Antibody variants against a betaproteobacterial oxidoreductase

The starting design was an antibody Fv modelled against a largely helical, arginine-rich surface of an oxidoreductase from Betaproteobacteria, which it engaged mainly through its heavy-chain loops. All structures were computer-generated, and effects on binding were predicted from them rather than measured.

Target sequence: MNNVPSLKVIDGRAAQDPDQPGVLKLPNDADPMTLAGGLAGVERIELQFPHFTDGRAYSQAYLLRRRLRFTGDLRATGDVQIDQLLQMARTGFSSAVLNDGLDPAEAAQHLEQFSGFYQRDLTGA

Starting design: VH: QVQLVQSGAEVKKPGASVKVSCKGSGYTFTDSIIHWVRQAPGQRLEWIGEILAVLGITRYNQKFKGRVTLTVDISASTAYMELSSLRSEDTAVYYCARESLFDDEDWIWGQGTLVTVSS VL: DVVMTQSPLSLPVTPGEPASISCRSSQSLDEGGGPTTLNWYLQKPGQSPQLLIYGVSNRASGVPDRFSGSGSGTDFTLKISRVEAEDVGVYYCMQLSVSLSTFGQGTKVEIK

In silico complex, binder last:
């Protein structure tokens, strides 16, 4: 059962979703391991990038996926740049809200450059 | 063919450092957590730490804090463990092991590297 | 640190008979809503460890169905329904769920 990374890209101007009670917004300085036992019923966790170079949200995502085994939507928010999206997908994010003004079509093209690489396993040529 | 190949055996004096390499092949290196585990002669496995290859994020067993450094070279698909201020009780076989970010059953172990610390 | 305690530490078995190995943690491993990250490894004589069971109860690829894992909270069990000569070695549980990862002491399984 092999999961290929995929990442839903969300336009920054359309990012609000007030209707889901199962959404947890985790501060960038929070240790996810303190959430042990508190994730029942959580459908989405939103992690914050205050700057695209801040590594803490990647560390939070790693712990949530690999140590807390969170299976819901893990969403990158804040200073999300197109050239970070592949790393976000590989780290375990399942969605990302683009920075205001960035083009979702360009993000989709960037991610598509790698999708065949993982799924095709091809070409000894 | 997925495999991890470690550097060869080392003999060191107390107070020295050792750097063990772990070269991976047959998988996407950046989709990996690399664990380091040691086993002293006749003893149990002991977890040293781990490194998330994609960003170099590390976690260490408190016992080794301050003496161990884990790094990766993504372009070489190689992980490294450096252990400093060696003591005779650091004599052990040191293993690397790869855990996949995406497939929980993908665990591959290196062959082990014997590090002997003696005066 | 989470302490993982295995029982027994030595387990002589007769081929064809069942074997059972207990692994107990010093605190609950059931956090986060998903499967607990508790793995079992076998280290055959002179070899590197190899994964048998991941996530408490899932057999790794190529592992015979005579191996099964179970448990929750603080108590976990590896069972071998019919021990074969090739099953000798040291069995370790490892938790990756809580705090820093830790191994149990190992259970040496040998044919008597």
């Amino acid at each position: 059962m092999n999961n290929v990374p995929s990442l839903k890209v969300i336009d920054g101007r359309a990012a609000q979703d007030p209707d889901q009670p199962g959404v947890l917004k985790l501060p960038n300085d929070a240790d996810p391991m303190t959430l042990a036992g508190g994730l029942a019923g959580v459908e989405r966790i939103e992690l914050q990038f205050p700057h695209f170079t801040d590594g803490r949200a990647y560390s939070q995502a790693y712990l949530l996926r690999r140590r807390l085994r969170f299976t819901g939507d893990l969403r990158a928010t804040g200073d999300v740049q197109i050239d970070q999206l592949l790393q976000m997908a590989r780290t375990g994010f399942s969605s990302a809200v683009l920075n205001d003004g960035l083009d979702p079509a360009e993000a989709a093209q960037h991610l598509e450059q790698f999708s065949g690489f993982y799924q095709r396993d091809l070409t000894g040529a | 063919q997925v495999q991890l190949v470690q550097s060869g055996a080392e003999v060191k004096k107390p107070g020295a450092s050792v750097k063990v390499s772990c070269k991976g092949s047959g998988y996407t290196f950046t989709d990996s957590i690399i664990h380091w585990v040691r086993q002293a002669p006749g003893q149990r496995l002991e977890w040293i730490g781990e490194i998330l290859a994609v960003l170099g994020i590390t976690r260490y067993n408190q016992k080794f804090k301050g003496r161990v450094t884990l790094t990766v070279d993504i372009s070489a698909s190689t992980a490294y463990m450096e252990l400093s201020s060696l003591r005779s009780e650091d004599t052990a076989v040191y293993y690397c092991a790869r855990e996949s970010l995406f497939d929980d059953e993908d665990w591959i172990w290196g062959q082990g590297t014997l590090v002997t610390v003696s005066s | 640190d989470v302490v993982m305690t295995q029982s027994p530490l030595s387990l002589p078995v007769t081929p064809g008979e069942p074997a059972s190995i207990s692994c107990r943690s010093s605190q609950s491993l059931d956090e986060g809503g998903g499967p607990t990250t508790l793995n079992w490894y076998l280290q055959k004589p002179g070899q590197s460890p190899q994964l048998l069971i991941y996530g408490v109860s899932n057999r790794a690829s190529g592992v015979p169905d005579r191996f099964s894992g179970s448990g929750s909270g603080t108590d976990f069990t590896l069972k071998i329904s019919r021990v074969e000569a090739e099953d000798v070695g040291v069995y370790y549980c490892m938790q990756l769920s809580v705090s820093l990862s830790t191994f149990g002491q190992g259970t040496k399984v040998e044919i008597k």

Residues are numbered sequentially along each chain, not by an antibody numbering scheme. Heavy D31 formed a salt bridge with target R90, heavy E50 with target R67, heavy E99 with target R66 and R67, and heavy D104 with target R66. Heavy I33 and L101 lay against target Y62, while heavy L55, I57 and F102 rested on target Y58, S59 and R90, respectively. Each mutant was built from and compared with the reference, the best design up to that point, beginning with the starting design.

The first mutant combined heavy R59K in CDR-H2 with light V98A in CDR-L3. Heavy R59 had sat near the similarly charged target R67, and light V98 had no stable target contact. The pair was predicted to be deleterious. The mutant could not be placed reliably on the target, so its contacts were unknown. Lysine keeps the positive charge but lacks the flat guanidinium group of arginine, so it may have sacrificed packing without relieving repulsion.

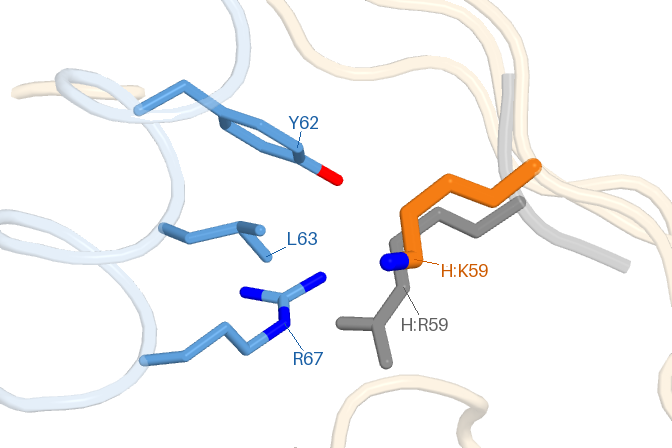
Heavy R59K near target Y62, L63 and R67, with the old side chain in gray, the new one in orange and target residues in blue. Here and below, any dashes link polar atoms that lie close in one sampled model; the discussion ignores those that don't recur across predictions.

Heavy R59K was next paired with light G34A, at a CDR-L1 glycine that grazed target R69. This mutant underperformed in silico, and its binding geometry was uncertain. Alanine allows fewer backbone conformations than glycine and might have strained the loop, but its effect could not be separated from that of the lysine.

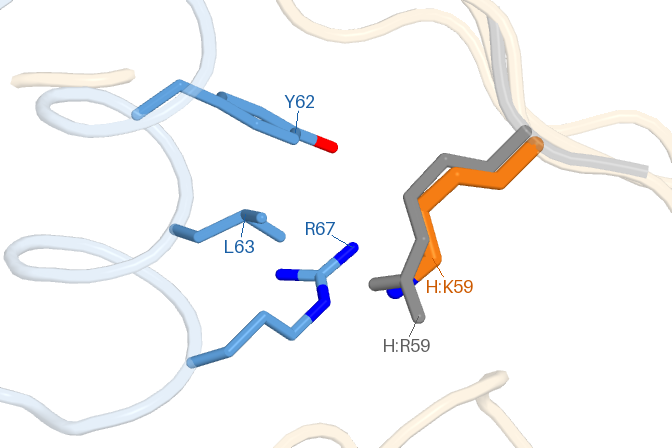
Heavy R59K, overlaid on the reference pose, beside target Y62, L63 and R67.

Another mutant joined heavy R59K to heavy F102W, enlarging the CDR-H3 aromatic residue that lay against target R90. The result was a predicted loss, with no dependable model of the complex. The indole may have fitted poorly, although the recurrence of heavy R59K in all three losses made the lysine a plausible common cause. It was never tested alone.

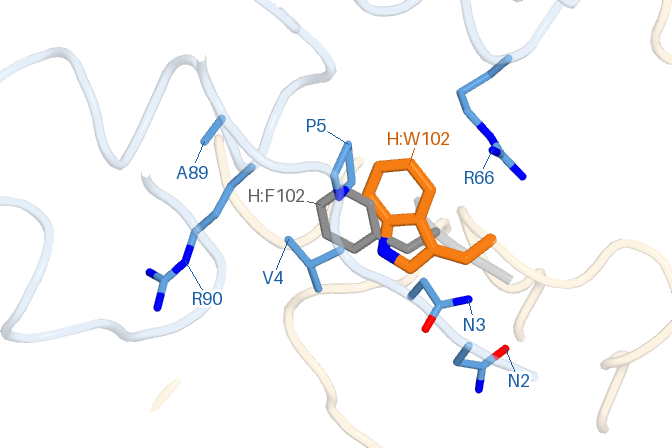
Heavy F102W among target N3, V4, P5, R66 and R90.

Heavy E50Q and heavy L101E were introduced together. Heavy E50, in CDR-H2, had paired with target R67, while heavy L101, in CDR-H3, had contacted target Y62 and hydrogen-bonded through its backbone to target R66. The combination was predicted to be strongly harmful, and no reliable pose emerged. Either mutation could have been responsible, since one neutralized a salt-bridge partner and the other put a carboxylate where a hydrophobic side chain had met an aromatic ring.

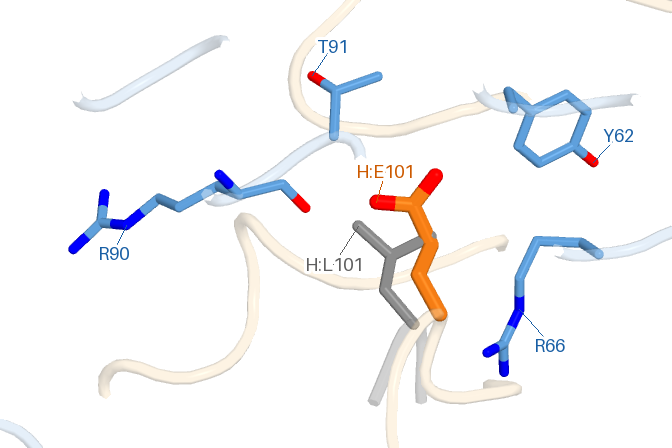
Heavy L101E, overlaid on the reference pose, with target Y62, R66, R90 and T91.

Heavy S100R in CDR-H3 was combined with light G32E in CDR-L1. The serine had made marginal contact with target R66, and the glycine with target L68 and F70. The modelled interface deteriorated, and new contacts could not be assigned. An arginine near target R66 would be expected to meet repulsion, though replacing the flexible glycine with a charged residue may also have contributed.

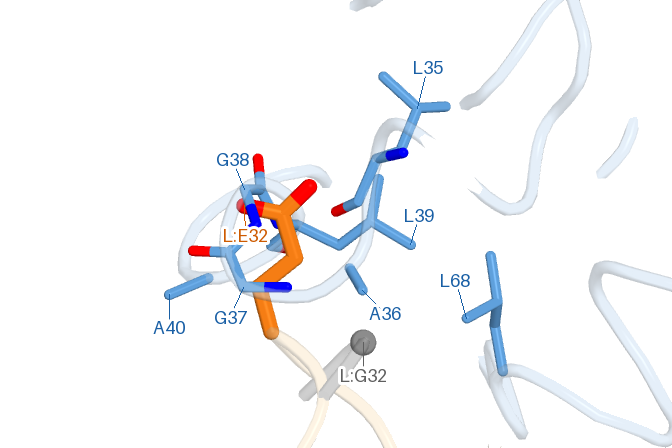
Light G32E, superimposed on the reference pose, near target L35 to A40 and L68.

Heavy E50K reversed the charge of a salt-bridge partner of target R67, and the accompanying light G34M added a long side chain at the glycine bordering target R69. A large predicted loss followed. Although the mutant had no trustworthy pose, turning attraction to target R67 into repulsion was a likely explanation. A contribution from the methionine could not be excluded.

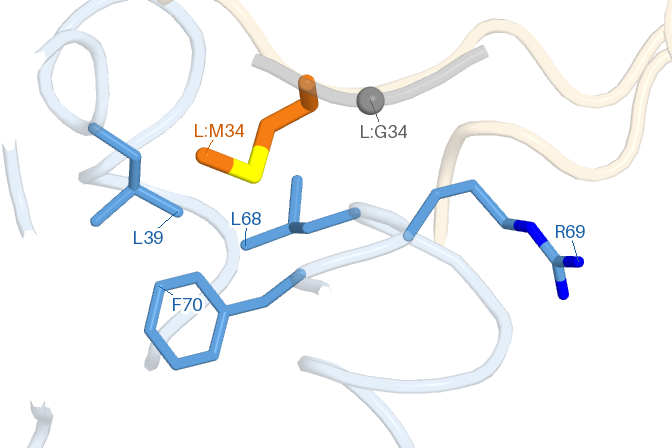
Light G34M, overlaid on the reference pose, beside target L39, L68, R69 and F70.

Heavy S100R, at the serine that brushed target R66, was then paired with heavy T28N, at a CDR-H1 position without consistent target contact. These mutations were predicted to be harmful, and the placement of the antibody was unresolved. A second loss involving heavy S100R supported the inference that positive charge was unwelcome near target R66, although neither mutant isolated it.

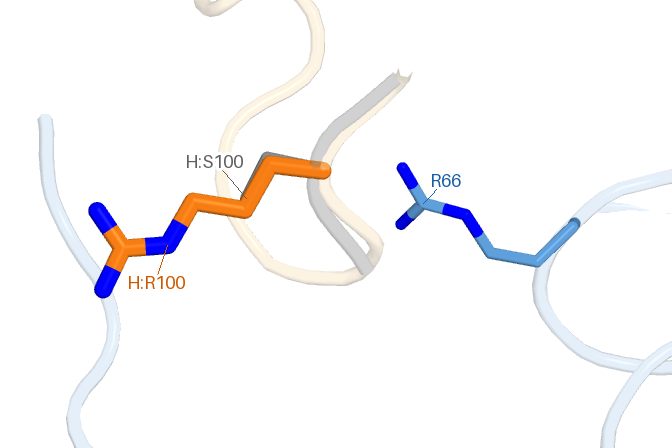
Heavy S100R, superimposed on the reference pose, next to target R66.

The single mutation light L96R replaced a CDR-L3 leucine in glancing contact with target R66 and R67. It underperformed the reference in silico. No well-defined complex was obtained, but repulsion between the new arginine and the neighbouring target arginines offered a simple explanation.

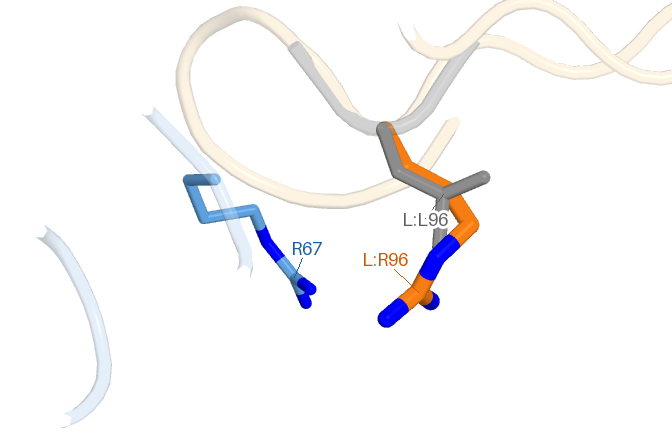
Light L96R and target R67.

Light L96D placed an acid at the same position on the fringe of target R66 and R67. The mutation was predicted to be neutral and was not retained. The aspartate formed a salt bridge with target R67, whose benefit may have been offset by the cost of stripping water from a carboxylate. Negative charge thus appeared better tolerated here than positive charge, without offering an advantage over leucine.

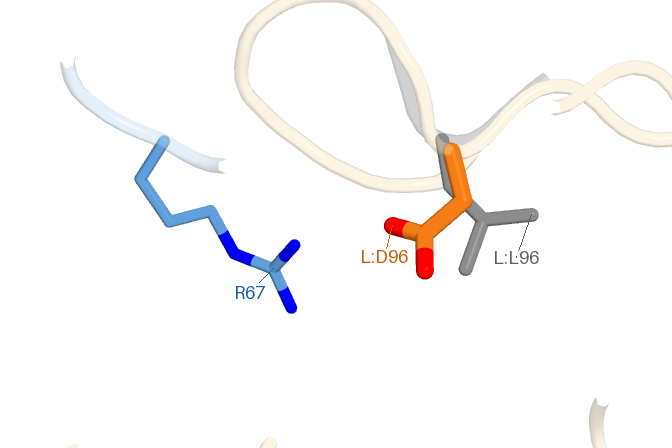
Light L96D beside target R67, with the reference antibody overlaid on the mutant pose.

Heavy E50D shortened the glutamate that bridged to target R67 by one methylene group while preserving its charge. This substitution was predicted to be deleterious, and the binding mode became uncertain. Together with the glutamine and lysine mutants, it suggested that the position required both a negative charge and the reach of glutamate.

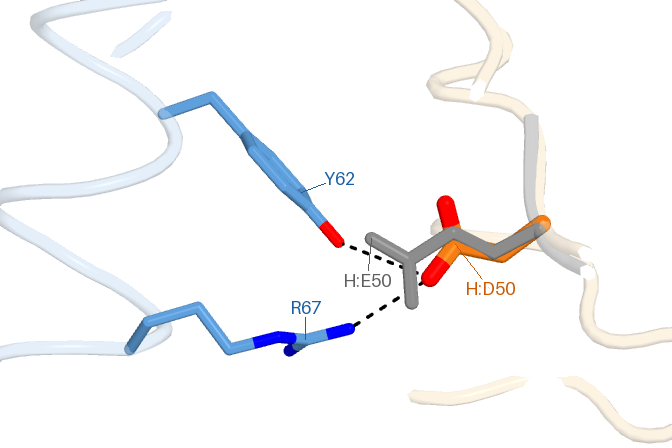
Heavy E50D with target Y62 and R67.

Heavy S100W put a bulky aromatic residue in place of the serine that skirted target R66. The modelled interface neither improved nor deteriorated appreciably, and the starting design remained the reference. The tryptophan only grazed target Y62, and heavy R59 no longer lay close to target R67. The position appeared to accommodate bulk without profiting from it, making size a less likely explanation than charge for the losses involving heavy S100R.

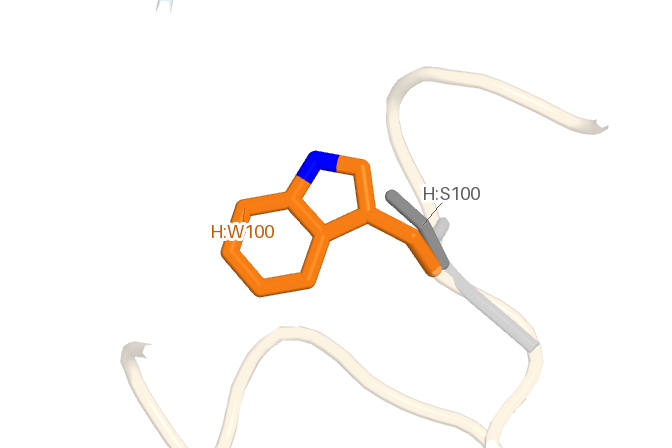
Heavy S100W, with the reference antibody overlaid on the mutant pose and no target residue near enough to be drawn.

Heavy L55V trimmed the CDR-H2 leucine that rested on target Y58. It was predicted to be beneficial, and this mutant became the reference. The valine kept the contact with target Y58, while the antibody shifted and light P35 came to lie against target R69. The shorter, β-branched side chain may have let the Fv settle in an orientation that engaged the light chain more closely.

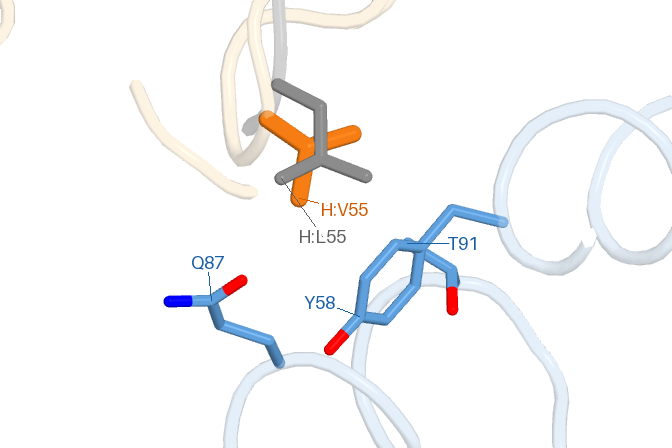
Heavy L55V among target Y58, Q87 and T91.

On this background, heavy D31Q replaced the CDR-H1 aspartate paired with target R90. The modelled interface deteriorated sharply, leaving no credible pose. Glutamine can form hydrogen bonds but carries no charge to complement an arginine. Because the mutation was made alone, it pointed to the salt bridge with target R90 as an important anchor.

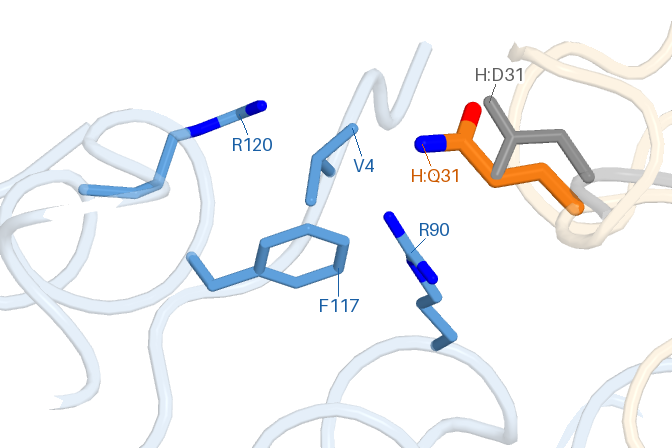
Heavy D31Q with target V4, R90, F117 and R120.

Light T37N altered a CDR-L1 threonine that hydrogen-bonded to target R69. The mutant outperformed the reference in silico and replaced it. The asparagine preserved that bond, packed against target R69 and also hydrogen-bonded to the backbone of target R66 and R67. Its amide extends farther than the threonine hydroxyl and has separate donor and acceptor groups, which probably suited the backbone exposed at the end of the target helix.

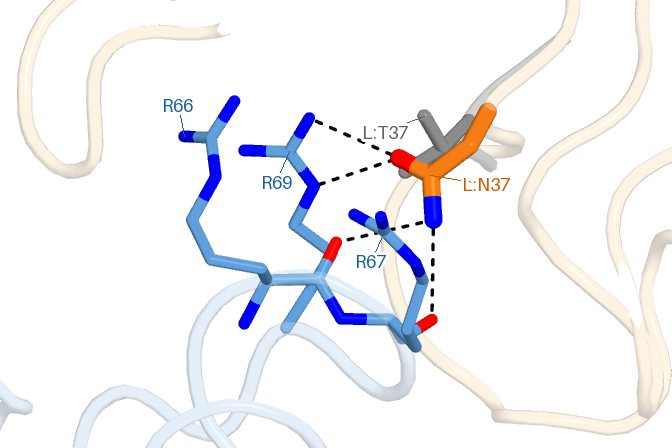
Light T37N beside target R66, R67 and R69.

Heavy T30A in CDR-H1 was introduced with light T36I in CDR-L1. Heavy T30 had only a faint contact with target R90, and light T36 had no persistent target contact. The pair gave a predicted gain, and both mutations were carried forward. Heavy A30 and V54 now packed against target R90, and heavy V55 reached target Q87, whereas light I36 still made no stable contact. The smaller alanine may have allowed a closer approach, but an indirect effect of the isoleucine on its loop was also possible.

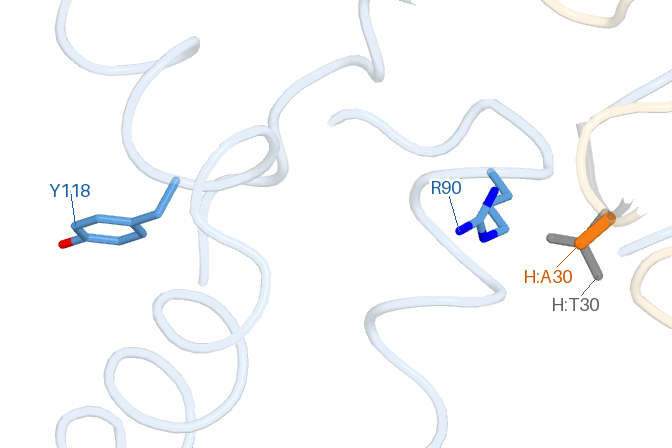
Heavy T30A near target R90 and Y118.

Light S97Y enlarged a CDR-L3 serine that lightly touched target M33 and R67. The mutation was predicted to be harmless but brought no clear gain, so the serine was kept. The tyrosine did lie against target M33, and the contacts did not explain why this added packing made so little difference.

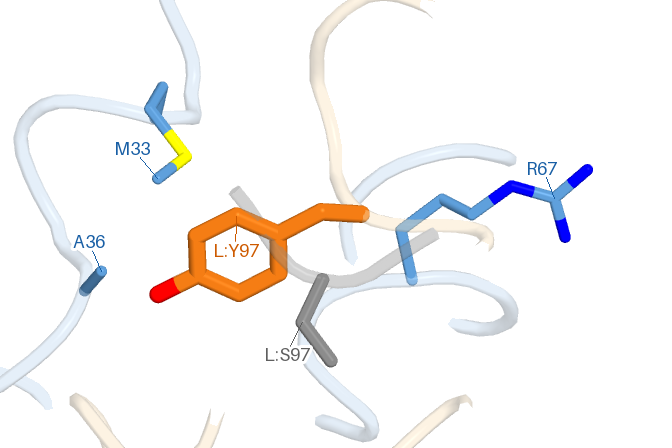
Light S97Y with target M33, A36 and R67.

Heavy Y27F in CDR-H1 was combined with heavy L101M in CDR-H3. The tyrosine had no lasting target contact, and in the current reference the leucine only brushed target R66 and R90. The modelled interface improved, and both mutations were retained. Heavy M101 nestled against target Y62, R66 and T91, and heavy I33 gained contact with target R66, while heavy F27 remained unengaged. The flexible, unbranched methionine plausibly filled this recess better than leucine, although the two mutations were not tested separately.

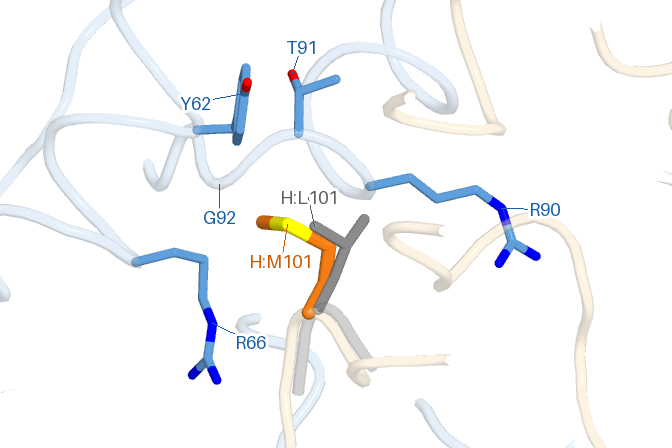
Heavy L101M among target Y62, R66, R90, T91 and G92.

This last mutant was the best design overall and outperformed the starting design in silico by a wide margin. It carried heavy Y27F, T30A, L55V and L101M together with light T36I and T37N, and its interface was modelled with confidence.

Final design: VH: QVQLVQSGAEVKKPGASVKVSCKGSGFTFADSIIHWVRQAPGQRLEWIGEILAVVGITRYNQKFKGRVTLTVDISASTAYMELSSLRSEDTAVYYCARESMFDDEDWIWGQGTLVTVSS VL: DVVMTQSPLSLPVTPGEPASISCRSSQSLDEGGGPINLNWYLQKPGQSPQLLIYGVSNRASGVPDRFSGSGSGTDFTLKISRVEAEDVGVYYCMQLSVSLSTFGQGTKVEIK

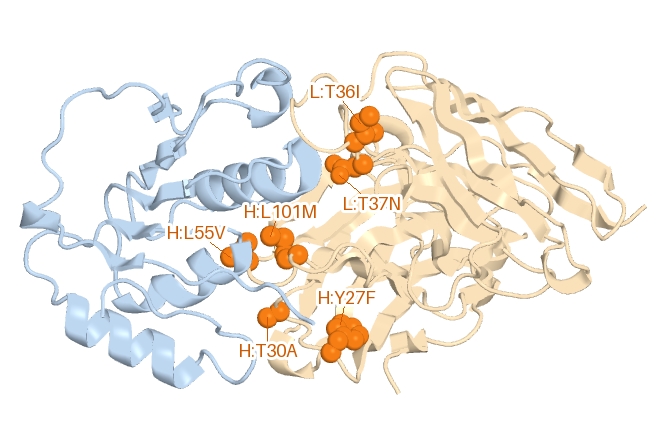
The whole final complex, with the target in pale blue, the antibody in pale orange and side chains that differ from the starting design as orange spheres.

Overall, the predictions favored a binder that met the target arginines with well-placed acids: heavy D31 against target R90, heavy E50 and E99 against target R67, and heavy E99 and D104 against target R66. In the final model, heavy D104 also reached target R69, and heavy E50 hydrogen-bonded to target Y62. Single mutants supported aspartate at heavy position 31 and full-length glutamate at heavy position 50, whereas the roles of heavy E99 and D104 were inferred from contacts alone. At light position 37, the preference was for an amide able to engage both target R69 and the adjacent backbone.

Around these polar contacts, the predictions favored hydrophobic side chains of suitable shape. Compact valine suited heavy position 55, against target Y58, Q87 and T91. Heavy A30 against target R90 and the flexible heavy M101 among target Y62, R66 and T91 also belonged to the favored set, though each arrived with a second mutation. Heavy I33, L52, V54, I57 and F102, with light P35 and L96, supplied further packing, as did heavy R59 against target L63 despite the nearby positive charge. The predictions argued against neutralizing, reversing or shortening the anchoring acids and against adding positive charge near target R66 and R67. Less certainly, they disfavored lysine at heavy position 59, an acid at heavy position 101 and replacement of light G32 or G34. Extra aromatic bulk at heavy position 100 or light position 97 offered no predicted gain.